Side-chain swaps in a minibinder against Rhodanobacter FliT

Target, flagellar protein FliT from Rhodanobacter sp.: MSDSGPPDLDRAVQLIGQMLDAARVGDWPRVTSLQPECDALLRRRYPAGESTRQVLLALQAQHRNLSELVAQARDGIARELARHAQTHRALSAYLDSSGAR

Starting binder, 87 residues: GADEELVRALRELARALNEFMKSLEENDDPDSEDEIEAVREILEILLRILQIIRENAEEAIELIEKLLEEIRRRNGGGSGEEEEEEA

Computed backbone of the complex, before any changes:
Amino acid sequence: MSDSGPPDLDRAVQLIGQMLDAARVGDWPRVTSLQPECDALLRRRYPAGESTRQVLLALQAQHRNLSELVAQARDGIARELARHAQTHRALSAYLDSSGAR
Amino acid sequence: GADEELVRALRELARALNEFMKSLEENDDPDSEDEIEAVREILEILLRILQIIRENAEEAIELIEKLLEEIRRRNGGGSGEEEEEEA
Repeated sequence: MSDSGPPDLDRAVQLIGQMLDAARVGDWPRVTSLQPECDALLRRRYPAGESTRQVLLALQAQHRNLSELVAQARDGIARELARHAQTHRALSAYLDSSGAR
Repeated sequence: GADEELVRALRELARALNEFMKSLEENDDPDSEDEIEAVREILEILLRILQIIRENAEEAIELIEKLLEEIRRRNGGGSGEEEEEEA
């Protein structure tokens, strides 16, 4: 049997749902632990058919949702890093203007 | 690979968090340079982990697109497979 069946696609749907749930609460290590199994399932060959096509379209939309949640988290972290960089820069400028190093 | 890079990033996160917690126990000033640097290190490691996750998600999107193209080819151009489809 060279083609994978509906249970493998159902598993892929379960995995992305779990990844989205983890991403929503910031459990990024859990997302990384699930991605390899999902990737392996997406490398298999599936029967041609409308039901398969519809599931694949839904999977793709869900992975785009994951990418958006990651982008939002990265934006938040980038703002925190900028805040910390501003604090460090202000201290450095103060030390330079006071002649202390 | 991605698997090695991920394992390394997760180990770095665990180490950085342990160092941060130790720093909190040793330092009574939360705005000290040691605390600021520890937080910065943790946040930078998180950005690397999130970059890996995003790259893997984009790869998944690409893999699914290839599967969709294969199915479209088999449905639209492959006469031997398309009768399996509902009418």

The site ran along the target's helices from Trp28 to His88 and included the loop from Arg44 to Gly49. The binder's second helix supplied most contacts, laying aliphatic side chains against target residues such as Leu42, Leu56, Val70, Ile77 and Leu81, with several arginines nearby. Its first helix touched the target's Pro29 and Thr32. All structures and effects here were computed, not measured in experiments. Every swap was made in the binder, and each variant was built on and compared with the running best.

Variant 1. Together, p.Ile49Met, p.Leu63Phe and p.Glu70Arg were predicted to be severely damaging. No reliable complex emerged, so the new contacts were unknown. Binder Leu63 had rested against target Leu42 and Arg43, where a rigid ring may not have fitted, and position 70 now put a positive charge near target Arg45. The starting design remained the running best.

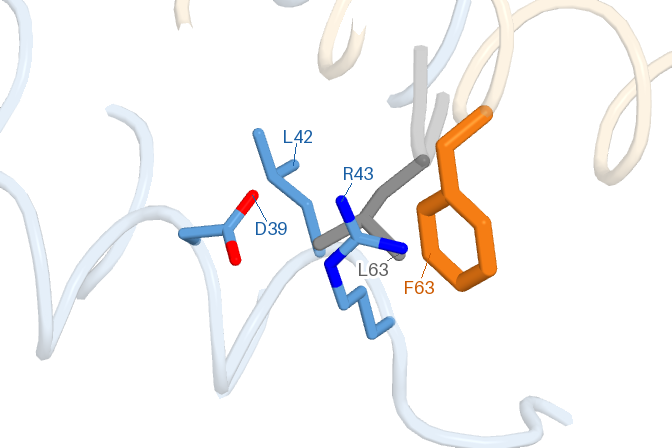
The p.Leu63Phe swap beside target Asp39, Leu42 and Arg43, with the old side chain gray, the new one orange and target residues blue. Each close-up shows one of several predicted models, with close polar atoms joined by dashes; the discussion ignores those that don't recur across predictions.

Variant 2. Predicted binding fell sharply with p.Glu44Val, p.Arg54Phe and p.Ile64Trp, and the binder could not be placed with confidence. Its Ile64 had nestled among target Leu42, Leu56, Leu59 and Gln60. Tryptophan was plausibly too bulky there, although the other swaps, facing target Leu81 and Val70, could not be excluded.

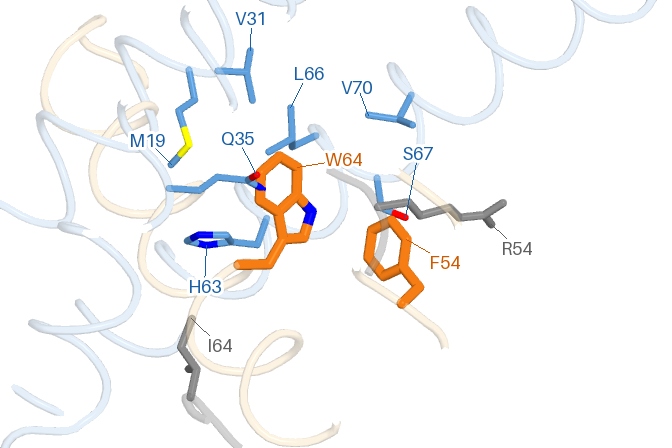
The p.Ile64Trp and p.Arg54Phe swaps, laid onto the earlier pose, with target residues including His63, Leu66 and Val70.

Variant 3. The set p.Arg54Tyr, p.Ala57Leu and p.Ile71Trp was predicted to boost binding. Binder Tyr54 kept the contact with target Val70 while removing a positive charge near target Arg74. The leucine at 57 reached target Ser67 as well as Leu66. Binder Trp71 added target Gly49 and Arg53 to the isoleucine's contacts with Ala48 and Thr52, and hydrogen-bonded to the Gly49 backbone. Less repulsion and fuller packing could both have helped. All three swaps were carried forward in the new running best.

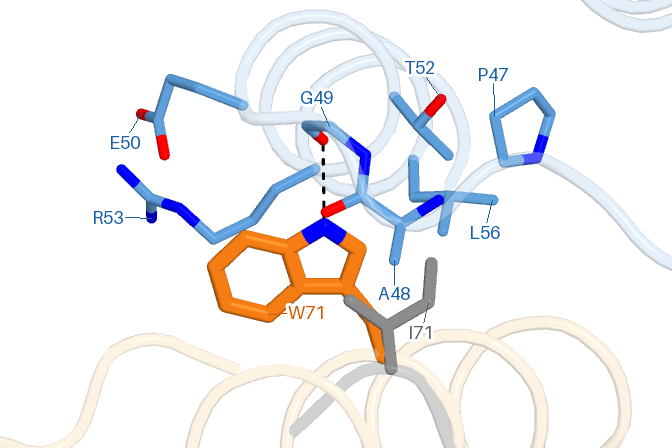
The p.Ile71Trp swap among target residues including Ala48, Gly49, Thr52 and Arg53.

Variant 4. Combining p.Leu10Ile, p.Leu50Pro, p.Tyr54Glu and p.Glu65Lys was predicted to diminish binding. Binder Pro50 lost the leucine's contacts with target Trp28, Val70 and Ala73, and proline also tends to distort a helix. The binder's Ile10 no longer held target Pro29, and its Lys65 gave up a salt bridge to target Arg64. A new bridge from binder Glu54 to target Arg74 apparently could not compensate.

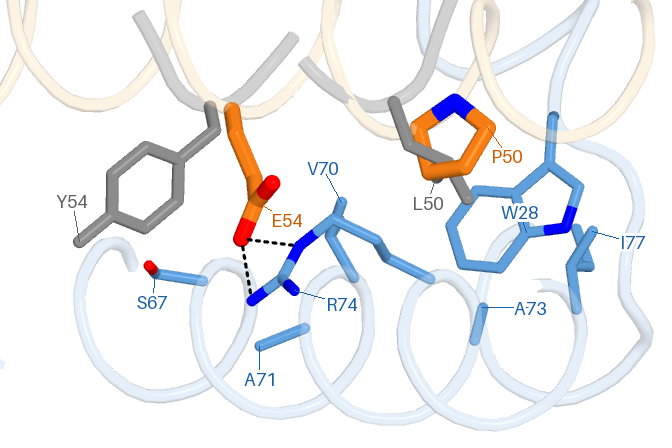
The p.Leu50Pro and p.Tyr54Glu swaps near target Trp28, Val70, Ala73, Arg74 and Ile77.

Variant 5. With p.Pro30Leu, p.Ile36Asn, p.Gln51Asp and p.Asn75Tyr, predicted binding was about unchanged. Binder position 36 shifted from target His88 to His84, Asp51 turned a hydrogen bond with target Arg74 into a salt bridge, and Tyr75 leaned on target Ala48. Position 30 stayed out of contact. As with every neutral variant, the swaps were not kept.

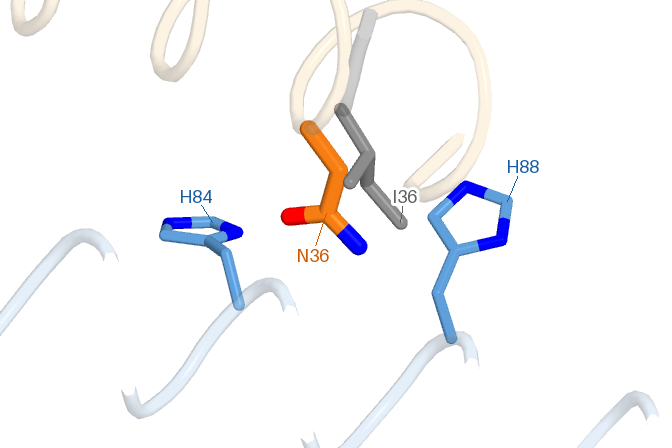
The p.Ile36Asn swap beside target His84 and His88.

Variant 6. The swaps p.Leu47Ile, p.Leu57Val, p.Leu67Ala and p.Glu86Ile were predicted to be tolerated. Binder Ile47 traded target Arg74 for Ala78 while holding Ile77 and Leu81, and Val57 kept the leucine's partners. Binder Ala67 lost target Leu42 and Tyr46 but retained Leu56, suggesting that bulk there was dispensable. Position 86 lay outside the interface.

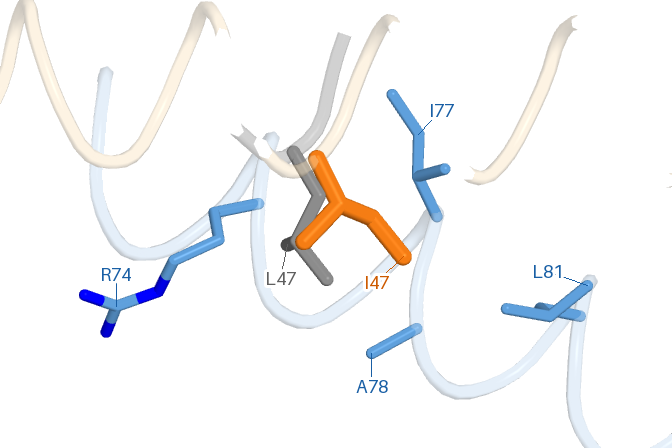
The p.Leu47Ile swap with target Arg74, Ile77, Ala78 and Leu81.

Variant 7. A large loss of binding was predicted for p.Val39Ser, p.Leu47Arg and p.Leu68Ser, which gave no dependable pose. Binder Leu47 had covered target Ile77 and Leu81 next to Arg74, an unpromising place for a positive charge. Binder Leu68 had covered target Leu56 and Leu57, which a small polar serine would probably leave exposed. Either change could have been responsible.

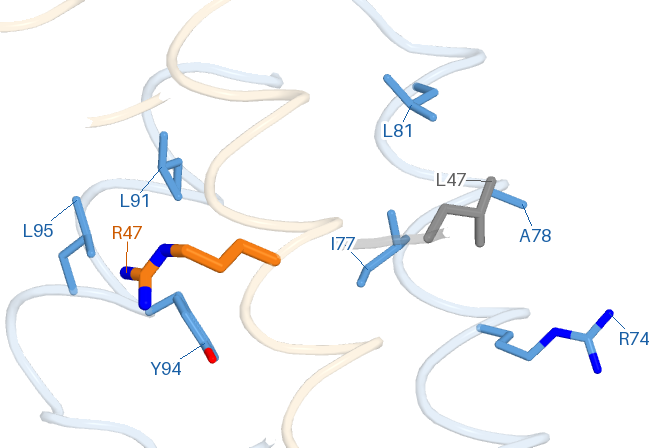
The p.Leu47Arg swap, laid onto the earlier pose, with target residues including Arg74, Ile77 and Leu81.

Variant 8. Introducing p.Ile36Val, p.Arg40Glu and p.Arg74Val was predicted to leave binding much the same. Binder Val36 and Glu40 each added target His84 to their existing contacts. Binder Val74 stayed on target Ala48 but lost the arginine's hydrogen bond to the target's Tyr46 backbone, so that bond seemed inessential.

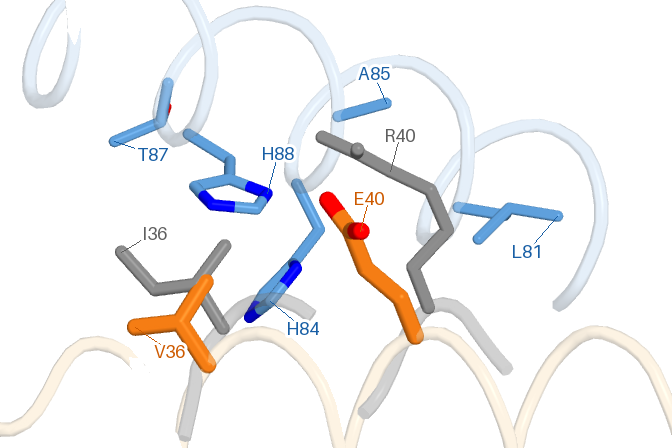
The p.Arg40Glu and p.Ile36Val swaps near target Leu81, His84 and His88.

Variant 9. The trio p.Leu10His, p.Val39Arg and p.Ile42Val was predicted to be neutral. Binder His10 extended from target Pro29 to Trp28 and Thr32, hydrogen-bonding to the threonine. Binder Arg39 reached target His84, while Val42 made no lasting contact. Two hydrogen bonds to target Gln35 disappeared, perhaps offsetting the gains.

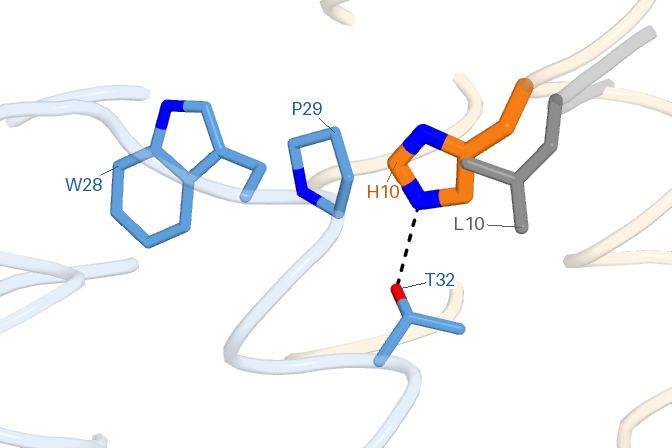
The p.Leu10His swap with target Trp28, Pro29 and Thr32.

Variant 10. As a group, p.Leu17Asn, p.Arg40Trp, p.Leu46Ala and p.Ala87Lys were predicted to be damaging. Binder Trp40 spread from target Leu81 onto His84 and Ala85, but Ala46 only grazed target Ile77, which the leucine had covered. Neither 17 nor 87 held the target, though asparagine at 17 might have destabilized the binder's first helix.

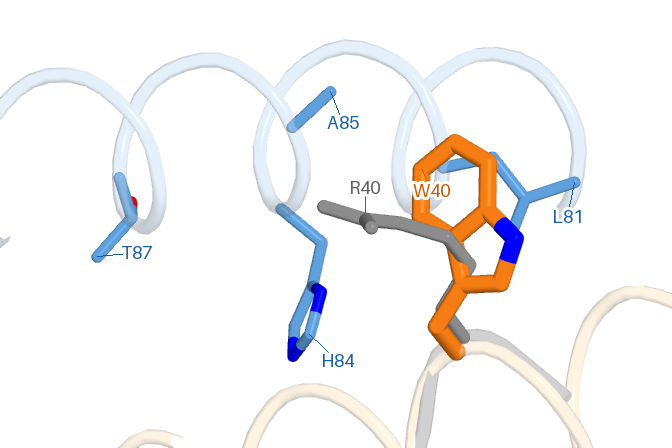
The p.Arg40Trp swap near target Leu81, His84, Ala85 and Thr87.

Variant 11. Little change in binding was predicted for p.Leu47Ile, p.Leu57Val, p.Trp71Tyr and p.Glu86Ile. Binder Ile47 again picked up target Ala78, and Val57 added target His63. Binder Tyr71 lost target Gly49 and Arg53 but kept Ala48 and Thr52, and hydrogen-bonded to the Tyr46 backbone. The target loop thus appeared to accept a different aromatic donor.

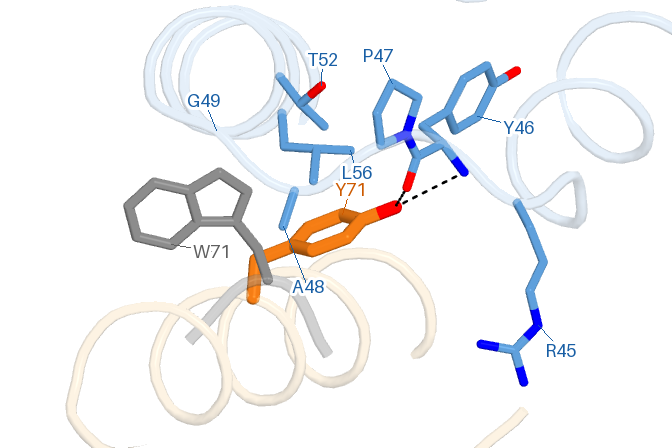
The p.Trp71Tyr swap with target residues including Tyr46, Ala48, Gly49 and Thr52.

Variant 12. The combination p.Leu13Gln, p.Val39Phe, p.Ile64Asn and p.Trp71Tyr was predicted to diminish binding greatly. Binder Asn64 hydrogen-bonded to the target's Leu56 backbone but abandoned Leu42, Leu59 and His63. Binder Gln13 lost a faint touch on target Pro29, while Phe39 gained target Glu80 and His84. Since tyrosine at 71 had been tolerated in variant 11, lost hydrophobic packing at 64 was a likely, though unisolated, cause.

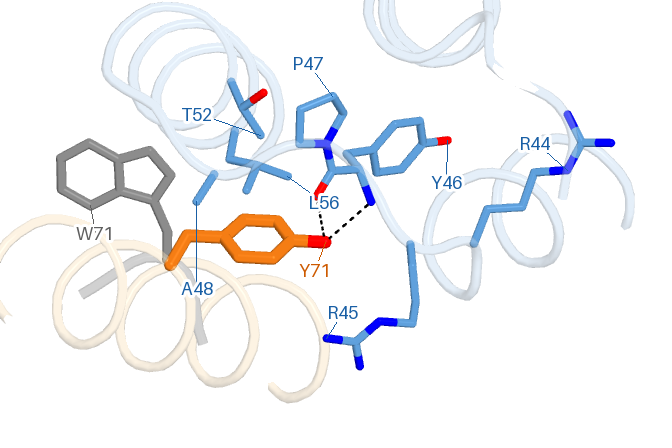
The p.Trp71Tyr swap with target residues including Tyr46, Thr52 and Leu56.

Variant 13. Jointly, p.Leu43Ala, p.Tyr54Phe, p.Glu70His and p.Arg74Lys were predicted to be highly damaging. Binder Ala43 kept target Leu81 but lost Ile77 and Glu80, while Phe54 stayed on target Val70. The binder's His70 and Lys74 made no stable contact with the target loop, and its Leu67 slipped off target Leu42 and Tyr46. Loosening at two separate patches may have added up.

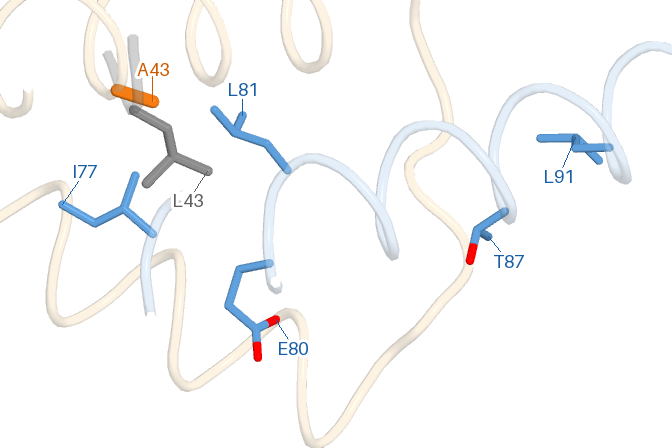
The p.Leu43Ala swap near target Ile77, Glu80 and Leu81.

Variant 14. The swaps p.Leu50Val, p.Leu67Gln, p.Glu86Gly and p.Ala87Phe were predicted to make no real difference. Binder Val50 lost target Ala73 but, unlike proline, kept Trp28 and Val70. Binder Gln67 stayed on target Leu56 and replaced its other packing with hydrogen bonds to the target's Leu42 and Arg44 backbone. The two terminal residues remained clear of the target.

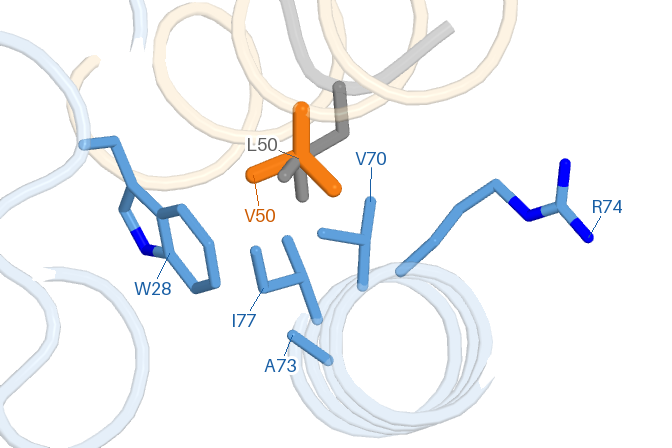
The p.Leu50Val swap with target Trp28, Val70, Ala73, Arg74 and Ile77.

Variant 15. Predicted binding held steady with p.Val39Gln, p.Ile42Val, p.Leu43Asn and p.Gln51Asp. Binder Asn43 lost target Glu80 but retained Leu81 and Ile77, the latter of which alanine had failed to reach. Binder Gln39 met target His84, and Asp51 again paired with target Arg74 without a net gain.

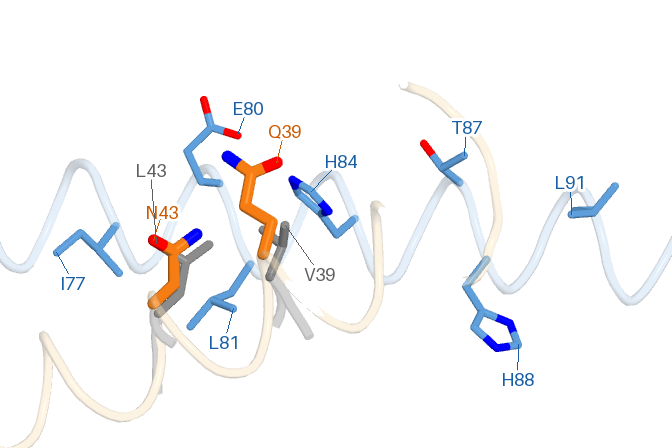
The p.Leu43Asn and p.Val39Gln swaps near target Ile77, Glu80, Leu81 and His84.

Variant 16. The set p.Arg40Thr, p.Ile53Leu and p.Trp71Gln was predicted to be tolerated. Binder Thr40 only brushed target Leu81 and His84. Binder Leu53 kept target Trp28, Val31 and Thr32 but lost a backbone hydrogen bond to Gln35. Binder Gln71 packed less than tryptophan but bonded to the target's Pro47 and Gly49 backbone, suggesting that a polar donor could stand in for the ring.

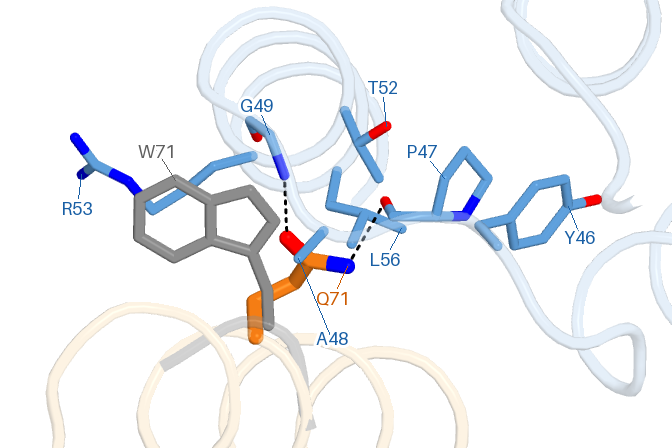
The p.Trp71Gln swap with target residues including Pro47, Gly49 and Thr52.

Variant 17. Neither gain nor loss was predicted for p.Leu43Arg, p.Ile53Ala and p.Glu86Ile. The arginine at binder position 43 preserved all the leucine's contacts, probably through its long aliphatic stem, and formed a salt bridge with target Glu80. Binder Ala53 gave up packing on target Trp28, Val31 and Thr32, so opposing effects may have cancelled.

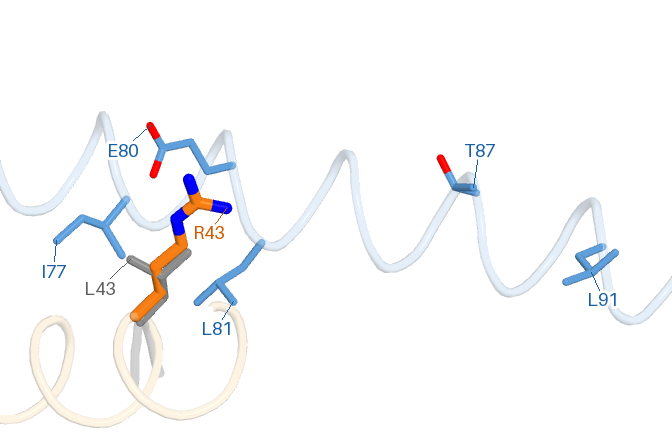
The p.Leu43Arg swap near target Ile77, Glu80 and Leu81.

Variant 18. Together, p.Leu10Trp, p.Ile36Val, p.Leu47Ile and p.Glu59Gln were predicted to be advantageous. Binder Trp10 expanded from target Pro29 onto Trp28 and Thr32, with a hydrogen bond to Thr32. Binder Val36 added packing and a backbone hydrogen bond at target His84, Ile47 exchanged target Arg74 for Ala78, and Gln59 lost a marginal contact with target Arg43. The valine and isoleucine had appeared in neutral variants, making the large indole an attractive explanation. However, histidine at 10 had reached the same partners without a net gain, and no swap was isolated. All four were kept.

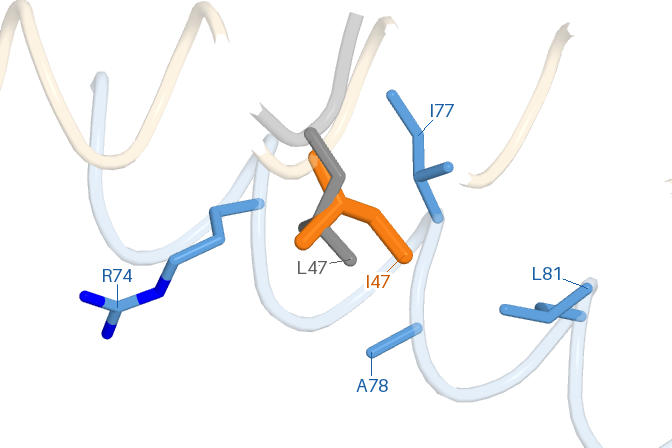
The p.Leu47Ile swap with target Arg74, Ile77, Ala78 and Leu81.

The best design overall was variant 18, which also carried the three swaps of variant 3. Its interface was modelled with confidence, and it was predicted to bind better than the start.

Final binder: GADEELVRAWRELARALNEFMKSLEENDDPDSEDEVEAVREILEILIRILQIIYENLEQAIELIEKLLEEWRRRNGGGSGEEEEEEA

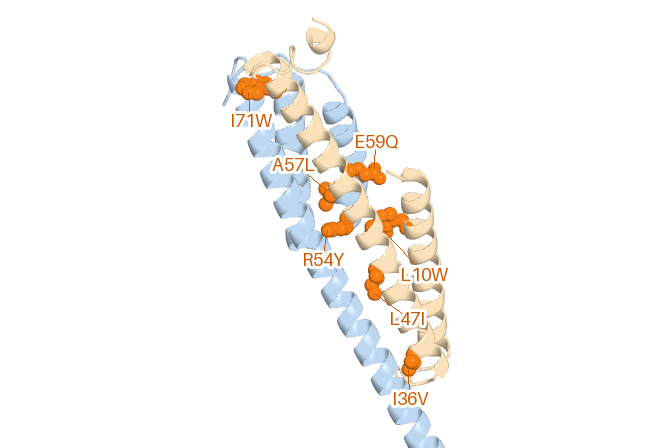
The final complex, with the target pale blue, the binder pale orange and side chains that differ from the start as orange spheres.

Because swaps always came in groups, the preferences at single positions remained inferences. The predictions favored a continuous run of medium-sized hydrophobic residues on the binder's second helix: leucine at 46 and leucine or isoleucine at 47 against target Ile77, leucine or valine at 50 against target Trp28 and Val70, and leucine at 63, isoleucine at 64 and leucine at 68 along target Leu42, Leu56 and Leu57. Binder position 43 accepted varied chemistry when the side chain reached target Ile77.

The predictions also favored tryptophan at binder position 10 over target Trp28, Pro29 and Thr32, tyrosine at 54 with leucine or valine at 57, and a side chain at 71 able to hydrogen-bond to the target loop's backbone. Binder positions 36, 39, 53, 67 and 86 were comparatively permissive, and extra salt bridges brought no evident gain. The changes to avoid, each seen only in variants predicted to bind worse, were proline at 50, arginine at 47, alanine at 43 or 46, phenylalanine at 63, tryptophan or asparagine at 64, serine at 68, and replacing the glutamate at 70 beside target Arg45.